The target is 1,4-dihydroxy-2-naphthoyl-CoA hydrolase from Bacteroides, or possibly one domain of it, with the sequence: MGNLGIQYTYASSGRIEAVMPVDKRTRQPFGILHGGATLALAETVAGMGSILICEPDEIIVGMQVSGNHLSSAHEGDTVRAVGTIIHKGRSSHVWNVDVFTSTDKLISSIRVVNSVLKKK

The starting design is a helical minibinder of 93 residues: SNAERQALIDETFAQFDALRASVDEKADKGLLKLSKREIKDLQDAVDDGREILKRVDKKFQAGDFDAYFEPAMEQVLVILKNAQATLDEGAAQ

Predicted complex (target, then binder):
């Protein structure tokens, strides 16, 4: 998680924002943000969001990540993820995570589903 | 270390409590340029942040939270910082 340089910038129940630099840790060889790094960012944001709102006896487990890669971000930029919960159920959380360039160009829109399990 | 992590948790609880007390005092004295709804929302945000910290504390005490502790506390501290900023702006000239 720290390997990608993700830094959280906003948090509340049901909303998490974070930034991530586009550099050699997250880019493809030609300086374009790797789509897999974008998905990792979305999973990280949604996972932490679910952890912050779940009960102490609940465990959050990633179930599904799916999304559309809509545009490119280039090395030297810092992307911003905005995670918003759209469903908080007894056994699942569904998050929408949109990722933007520093100039607010939408580059990815990602749906993350987390399972909610009881510890004991 | 676990002692340092517990100290951070304990300090952060104290910071939430002090922040809530400051919001309440300034609201009661009419010192905030915030609507009644905005004051309520700020109080709720502080209470929500403290409840999140309570969950983090309980997960930390359970002993299988090592990978999540630092990012979870980062989020808790962001909540605290944002609520403090809202109070400071409401109290400014």
């Amino acid at each position: 998680m720290g390997n990608l340089g993700i830094q959280y910038t906003y948090a509340s129940s049901g909303r998490i924002e974070a930034v991530m630099p586009v550099d050699k840790r997250t880019r493809q060889p030609f300086g374009i943000l790797h789509g897999g790094a974008t998905l990792a960012l979305a999973e990280t944001v949604a996972g932490m969001g679910s952890i912050l709102i779940c009960e102490p006896d609940e465990i959050i487990v990633g179930m599904q990540v799916s999304g559309n890669h809509l545009s490119s971000a280039h090395e030297g930029d810092t992307v911003r993820a905005v995670g918003t919960i759209i469903h908080k159920g007894r056994s699942s959380h569904v998050w929408n995570v949109d990722v933007f360039t520093s100039t607010d160009k939408l580059i990815s829109s990602i749906r993350v589903v987390n399972s909610v399990l009881k510890k004991k | 270390s676990n002692a340092e992590r517990q100290a951070l948790i304990d300090e952060t609880f104290a910071q939430f409590d002090a922040l809530r007390a400051s919001v309440d005092e300034k609201a009661d004295k009419g010192l905030l340029k915030l609507s009644k709804r905005e004051i309520k929302d700020l109080q709720d945000a502080v209470d929500d942040g403290r409840e999140i910290l309570k969950r983090v504390d309980k997960k930390f005490q359970a002993g299988d939270f090592d990978a999540y502790f630092e990012p979870a506390m980062e989020q808790v501290l962001v909540i605290l910082k944002n609520a403090q900023a809202t109070l400071d702006e409401g109290a400014a000239q």

The site on the target includes strand residues Y8, A11 and I16, a hydrophobic helical patch of M48, I51 and L52, and loop residues S13, C54 to P56 and K119. The binder's second helix lies along the C54 loop, while its third covers the patch and the strands. All structures and binding effects here are computed, and only experiment could confirm them.

The first variant swaps P to E at position 71, which is predicted to make the binder hold the target less tightly. P71, in the third helix, rests against target M48, whereas the variant cannot be placed reliably. In this setting, a charge beside methionine may cost more than it returns.

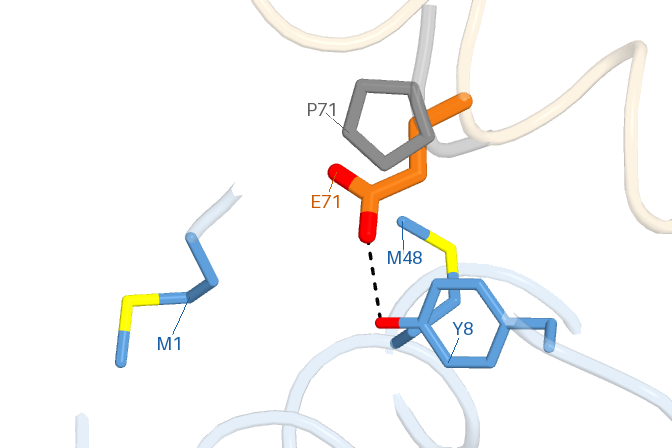
P to E at position 71 near target Y8 and M48, with the old side chain gray, the new one orange and target residues blue. Here and below, any dashes link polar atoms that lie close in one sampled model; the discussion ignores those that don't recur across predictions.

The next variant combines K to Q at position 58, A to L at 72, Q to R at 75 and I to N at 79. The predicted change in binding is a decrease. The original K58 touches target P56, A72 grazes M48 and L52, Q75 lies among Y8, A11, I16, M48 and L52, and I79 meets A11. No dependable complex emerges, and no single swap can be blamed.

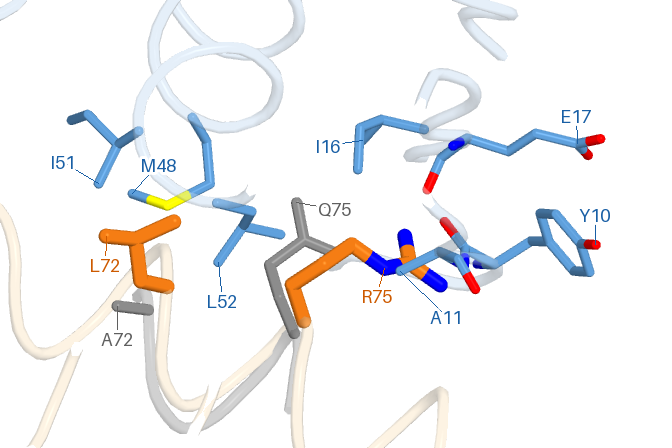
Q to R at 75 and A to L at 72, laid onto the earlier pose near target I16, M48 and L52.

When L to A at position 31 is modeled, the complex is essentially unaffected. Neither side chain at this loop position keeps contact with the target, and the starting design remains the running best.

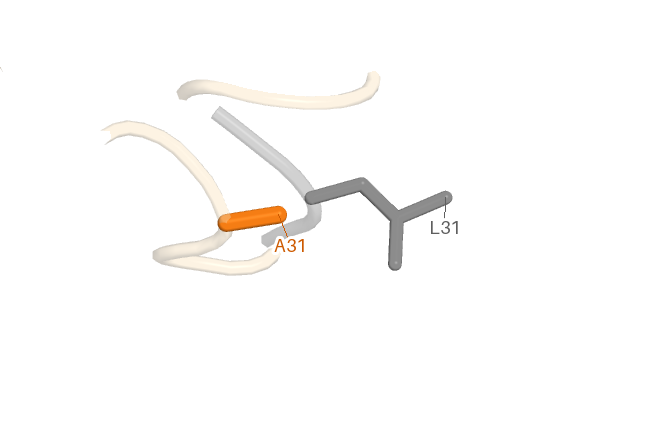
L to A at position 31, with no target residue close enough to draw.

The binder bearing K to M at position 59 is predicted to bind worse than the running best. K59, in the second helix, lies against target C54 and P56 and hydrogen-bonds to the backbone of E55. Methionine has similar reach but lacks the amino group, which may explain why its binding position is uncertain.

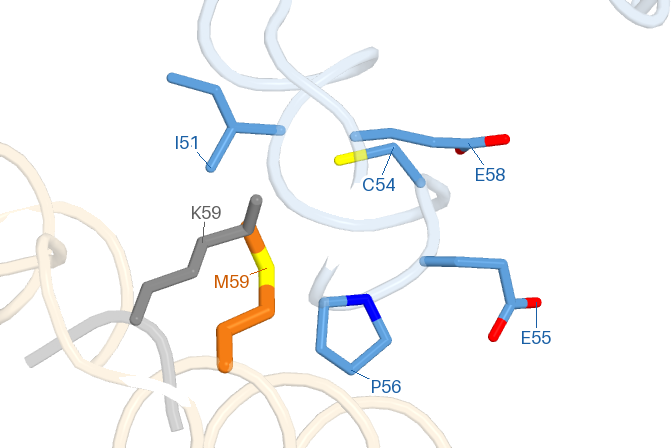
K to M at position 59 beside target C54, E55 and P56.

Swapping R to E at position 55 is expected to loosen the binder's grip. R55 only brushes target L52 to E55, yet the variant finds no convincing placement. Reversing the charge may bring repulsion from the target's E55.

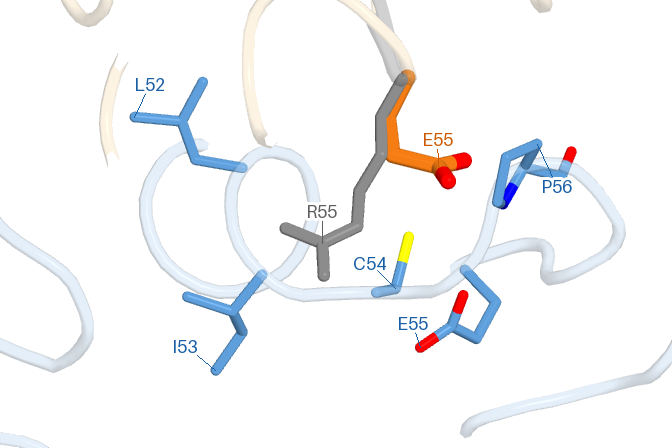
R to E at position 55, laid onto the earlier pose near target L52 to P56.

For D to H at position 64, computed binding declines. D64, in the third helix, forms a salt bridge with target K119. Histidine has no negative charge to sustain that pairing, a likely reason the complex becomes poorly defined.

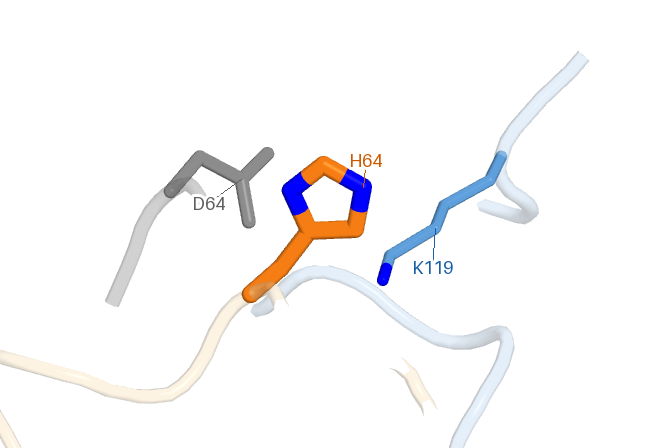
D to H at position 64 beside target K119.

Modeling K to L at position 59, A to L at 62, F to Y at 65 and Q to K at 75 together destabilizes the complex. The swaps replace the K59 hydrogen bond donor, enlarge a residue skimming target K119, add a hydroxyl beside target I51 and bring charge to the hydrophobic patch. Any of these could contribute, and the new contacts cannot be trusted.

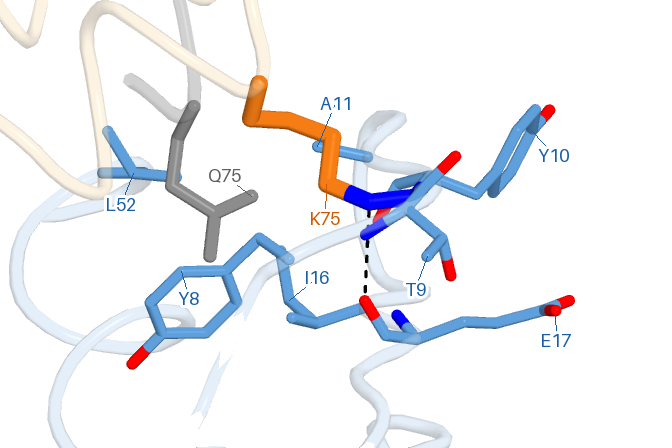
Q to K at position 75 near target Y8, A11, I16 and L52.

A binder carrying R to Y at position 55, Y to V at 68, A to K at 72 and Q to E at 75 is expected to bind less well than the running best. It gives up the Y68 ring that lies on target I51 and sets charges near target M48 and L52. With no reliable placement, the individual effects remain unresolved.

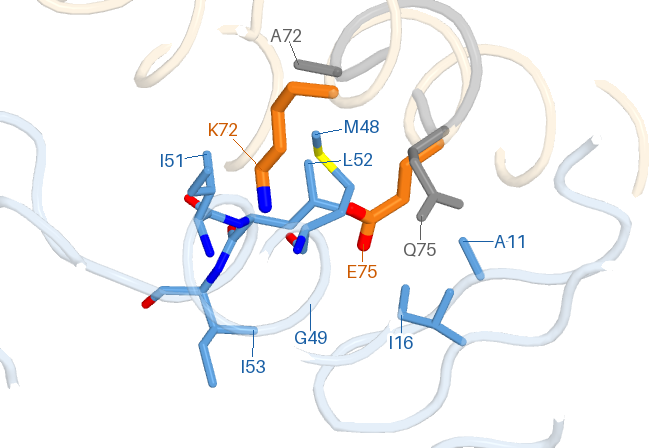
Q to E at 75 and A to K at 72, laid onto the earlier pose near target I16, M48 and L52.

Swapping A to G at position 83 is predicted to tighten binding, and this variant becomes the running best. Neither residue holds onto the target, although nearby V78 now reaches target Y8. Glycine may let the end of the third helix adjust, but the contacts do not establish a cause.

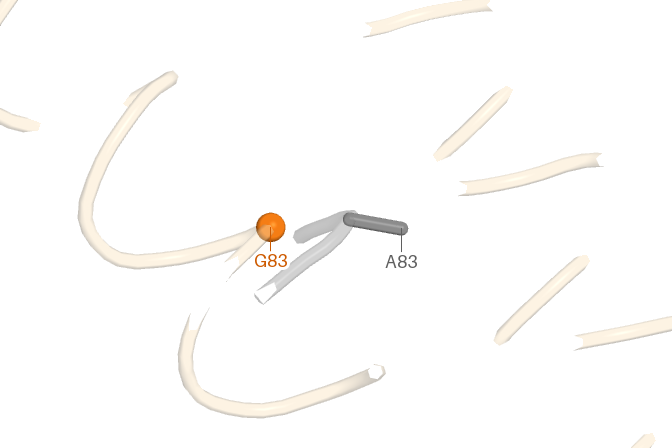
A to G at position 83, with no target residue close enough to draw.

For Q to V at position 75, predicted binding rises sharply, and the swap is carried forward. Glutamine lies against target Y8, I16, M48 and L52, while valine keeps only Y8 and L52. Binder K59 gains a hydrogen bond to the target's C54 backbone, whereas binder D48 loses its bonds to target S13 and binder V78 leaves target Y10. The gain therefore seems to reflect fit, with a compact hydrophobic residue replacing a polar amide that is costly to bury.

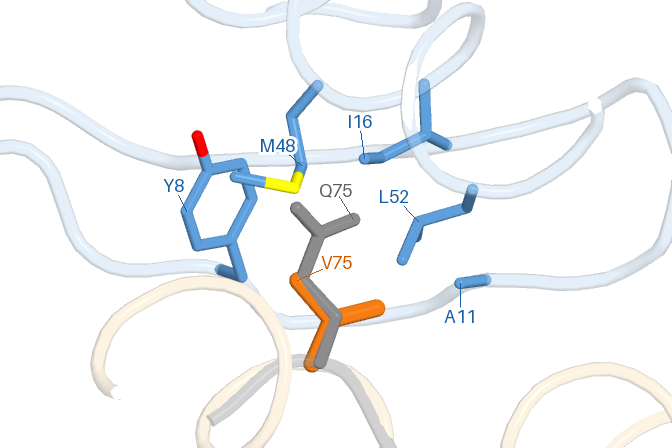
Q to V at position 75 among target Y8, I16, M48 and L52.

With Y to H at position 68, the modeled complex is about as stable as before. Either ring rests on target I51, which suggests some latitude here, though binder K59 loses its bond to target C54. Tyrosine is retained.

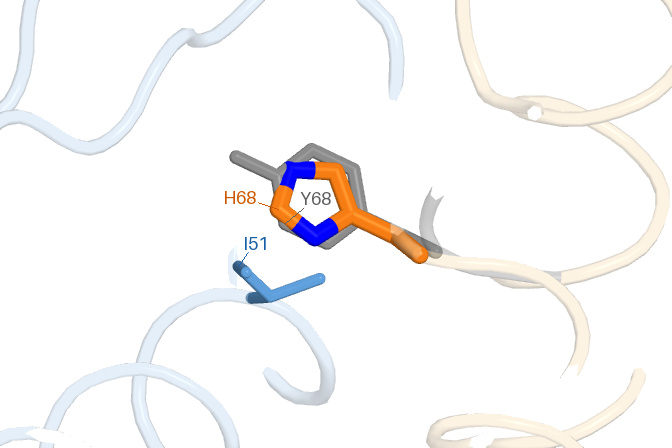
Y to H at position 68 against target I51.

The binder bearing E to A at position 4 is predicted to bind about as well as the running best. This first-helix position makes no lasting target contact with either residue, and the swap is dropped.

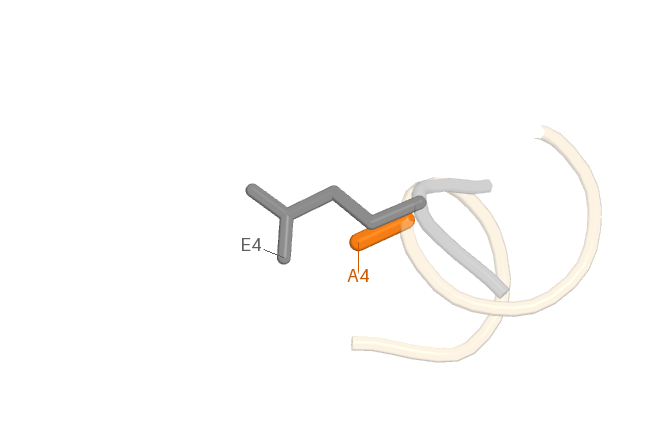
E to A at position 4, with no target residue close enough to draw.

Swapping P to A at position 71 leaves the expected grip much as it was. Alanine only grazes target M48, so proline's closer contact appears to contribute little. Proline stays in the running best.

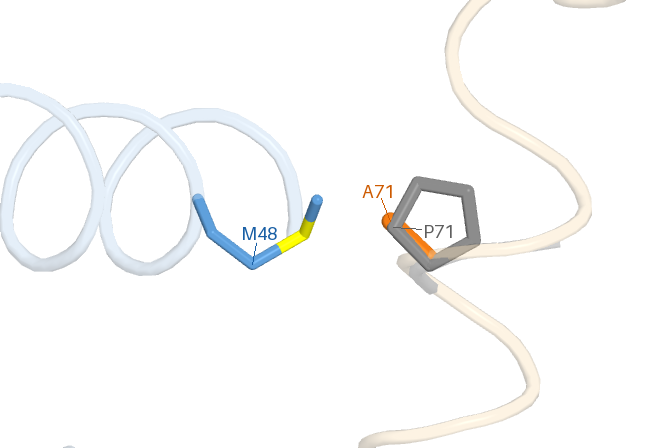
P to A at position 71 beside target M48.

Another variant joins F to L at position 13, F to H at 60, A to E at 67 and P to E at 71. Computed binding increases, and all four are carried forward. Only position 71 engages the target directly: glutamate keeps the M48 contact and also lies against Y8 and hydrogen-bonds to it. Binder V75 now reaches target I16, while binder K59 no longer rests on target C54. This variant alone cannot apportion the credit.

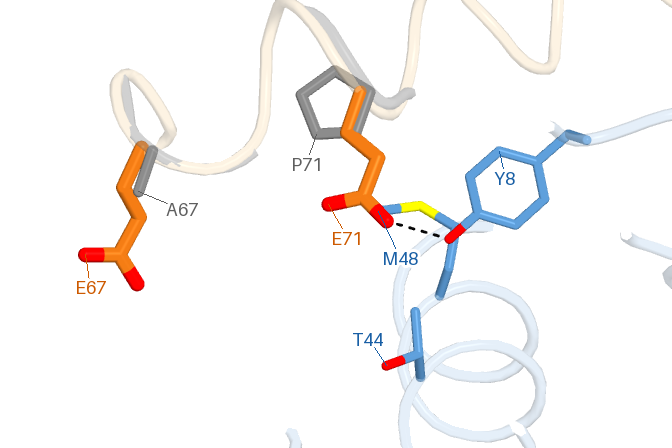
P to E at 71 and A to E at 67 near target Y8, T44 and M48.

When E to R at position 11 is modeled, the complex changes little in stability. Neither residue engages the target from the first helix, so the charge reversal has no evident partner and is not kept.

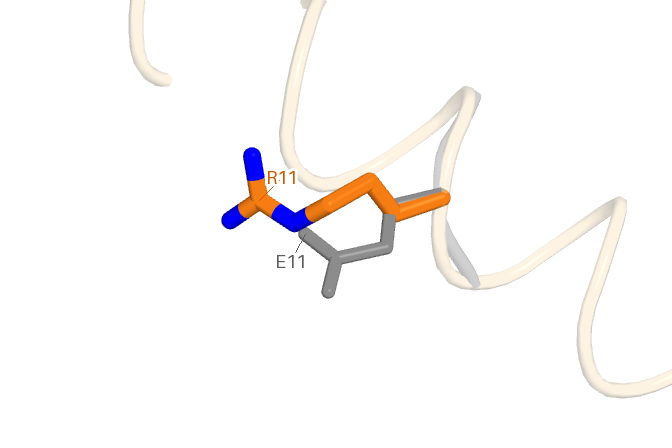
E to R at position 11, with no target residue close enough to draw.

The binder reverted from E to P at position 71 is predicted to bind worse than the running best. Proline still touches target M48 but loses Y8, and binder V75 leaves target I16, although binder K59 returns to target C54. This isolates a benefit of glutamate, which is retained. Since the same residue hurts the starting design, its value probably depends on surroundings that let it pair with Y8, perhaps including V75.

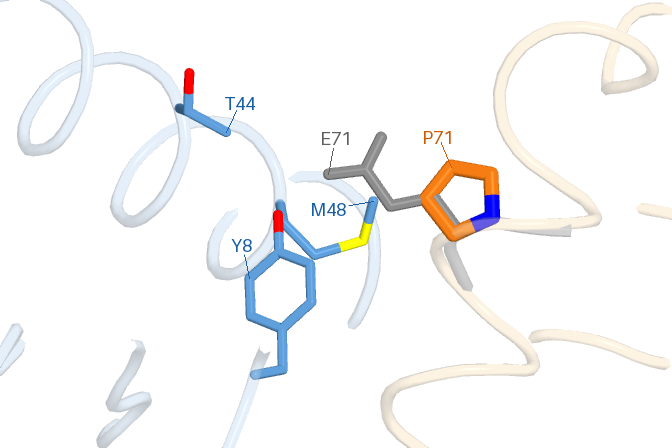
E to P at position 71 near target Y8, T44 and M48.

Swapping I to K at position 52 is expected to strengthen the hold on the target, and gives a new running best. Isoleucine in this second-helix position touches target S12 and L52, and lysine keeps only L52. Binder D48 takes up S12, binder A72 settles on target M48, and binder K59 trades its backbone hydrogen bond at target C54 for one at E58. Lysine's carbon chain may cover the leucine while its charge stays in solvent, allowing a small rearrangement.

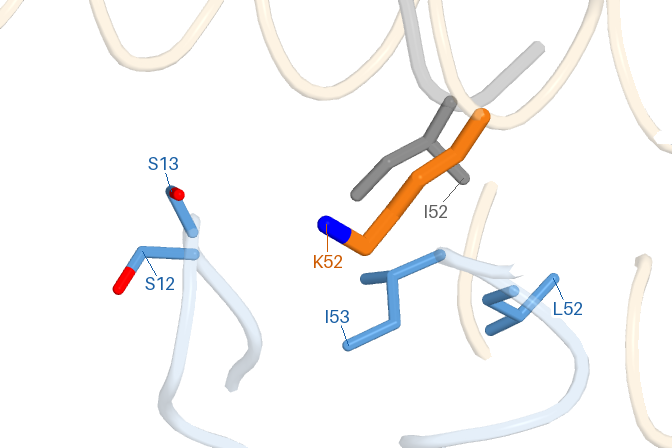
I to K at position 52 near target S12, S13, L52 and I53.

For I to V at position 79, predicted binding is about unchanged. Both branched side chains reach target A11 from the third helix, so the extra carbon seems dispensable. Isoleucine is kept.

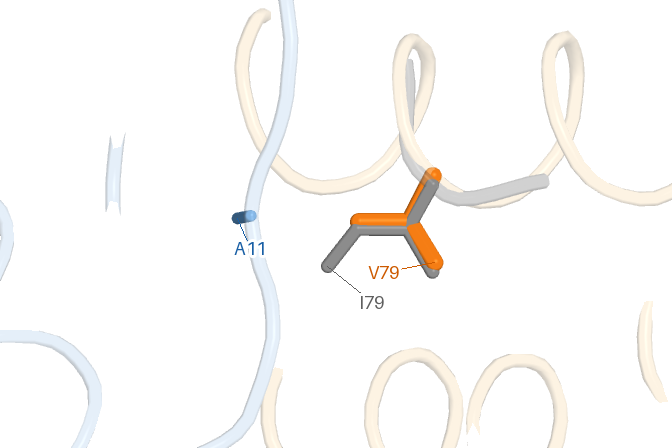
I to V at position 79 against target A11.

The overall best design carries L13, K52, H60, E67, E71, V75 and G83. It has a confidently modeled interface and is predicted to bind far better than the start: SNAERQALIDETLAQFDALRASVDEKADKGLLKLSKREIKDLQDAVDDGREKLKRVDKKHQAGDFDEYFEEAMEVVLVILKNGQATLDEGAAQ

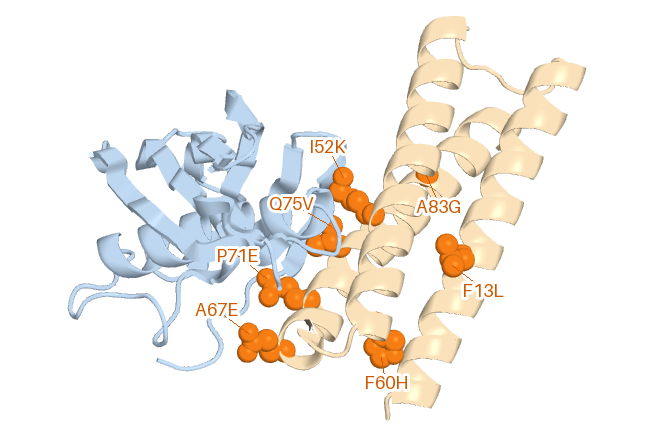
The final complex, with the target pale blue, the binder pale orange and side chains that differ from the start as orange spheres.

For this target, the predictions favor a compact hydrophobic residue at binder position 75, against target Y8, I16 and L52. In the improved design they also favor glutamate at 71 to hydrogen-bond with Y8, lysine at 52 over L52, and glycine at 83, whose role is unexplained. Rings at binder positions 65 and 68 cover target I51, alanine at 72 meets M48, and isoleucine or valine at 79 suits A11. Around this center, binder R55 and K59 bond to the target backbone between C54 and E58, binder D64 pairs with K119, and binder E74 and N82 bond to the backbone of Y8 and T9.

The predictions argue against an acid at binder position 55, and against removing the amino group at 59 or the negative charge at 64. Long charged residues at 75 also look unfavorable, although they appear only alongside other swaps. Single swaps at the noncontacting positions 4, 11 and 31 offer no predicted gain.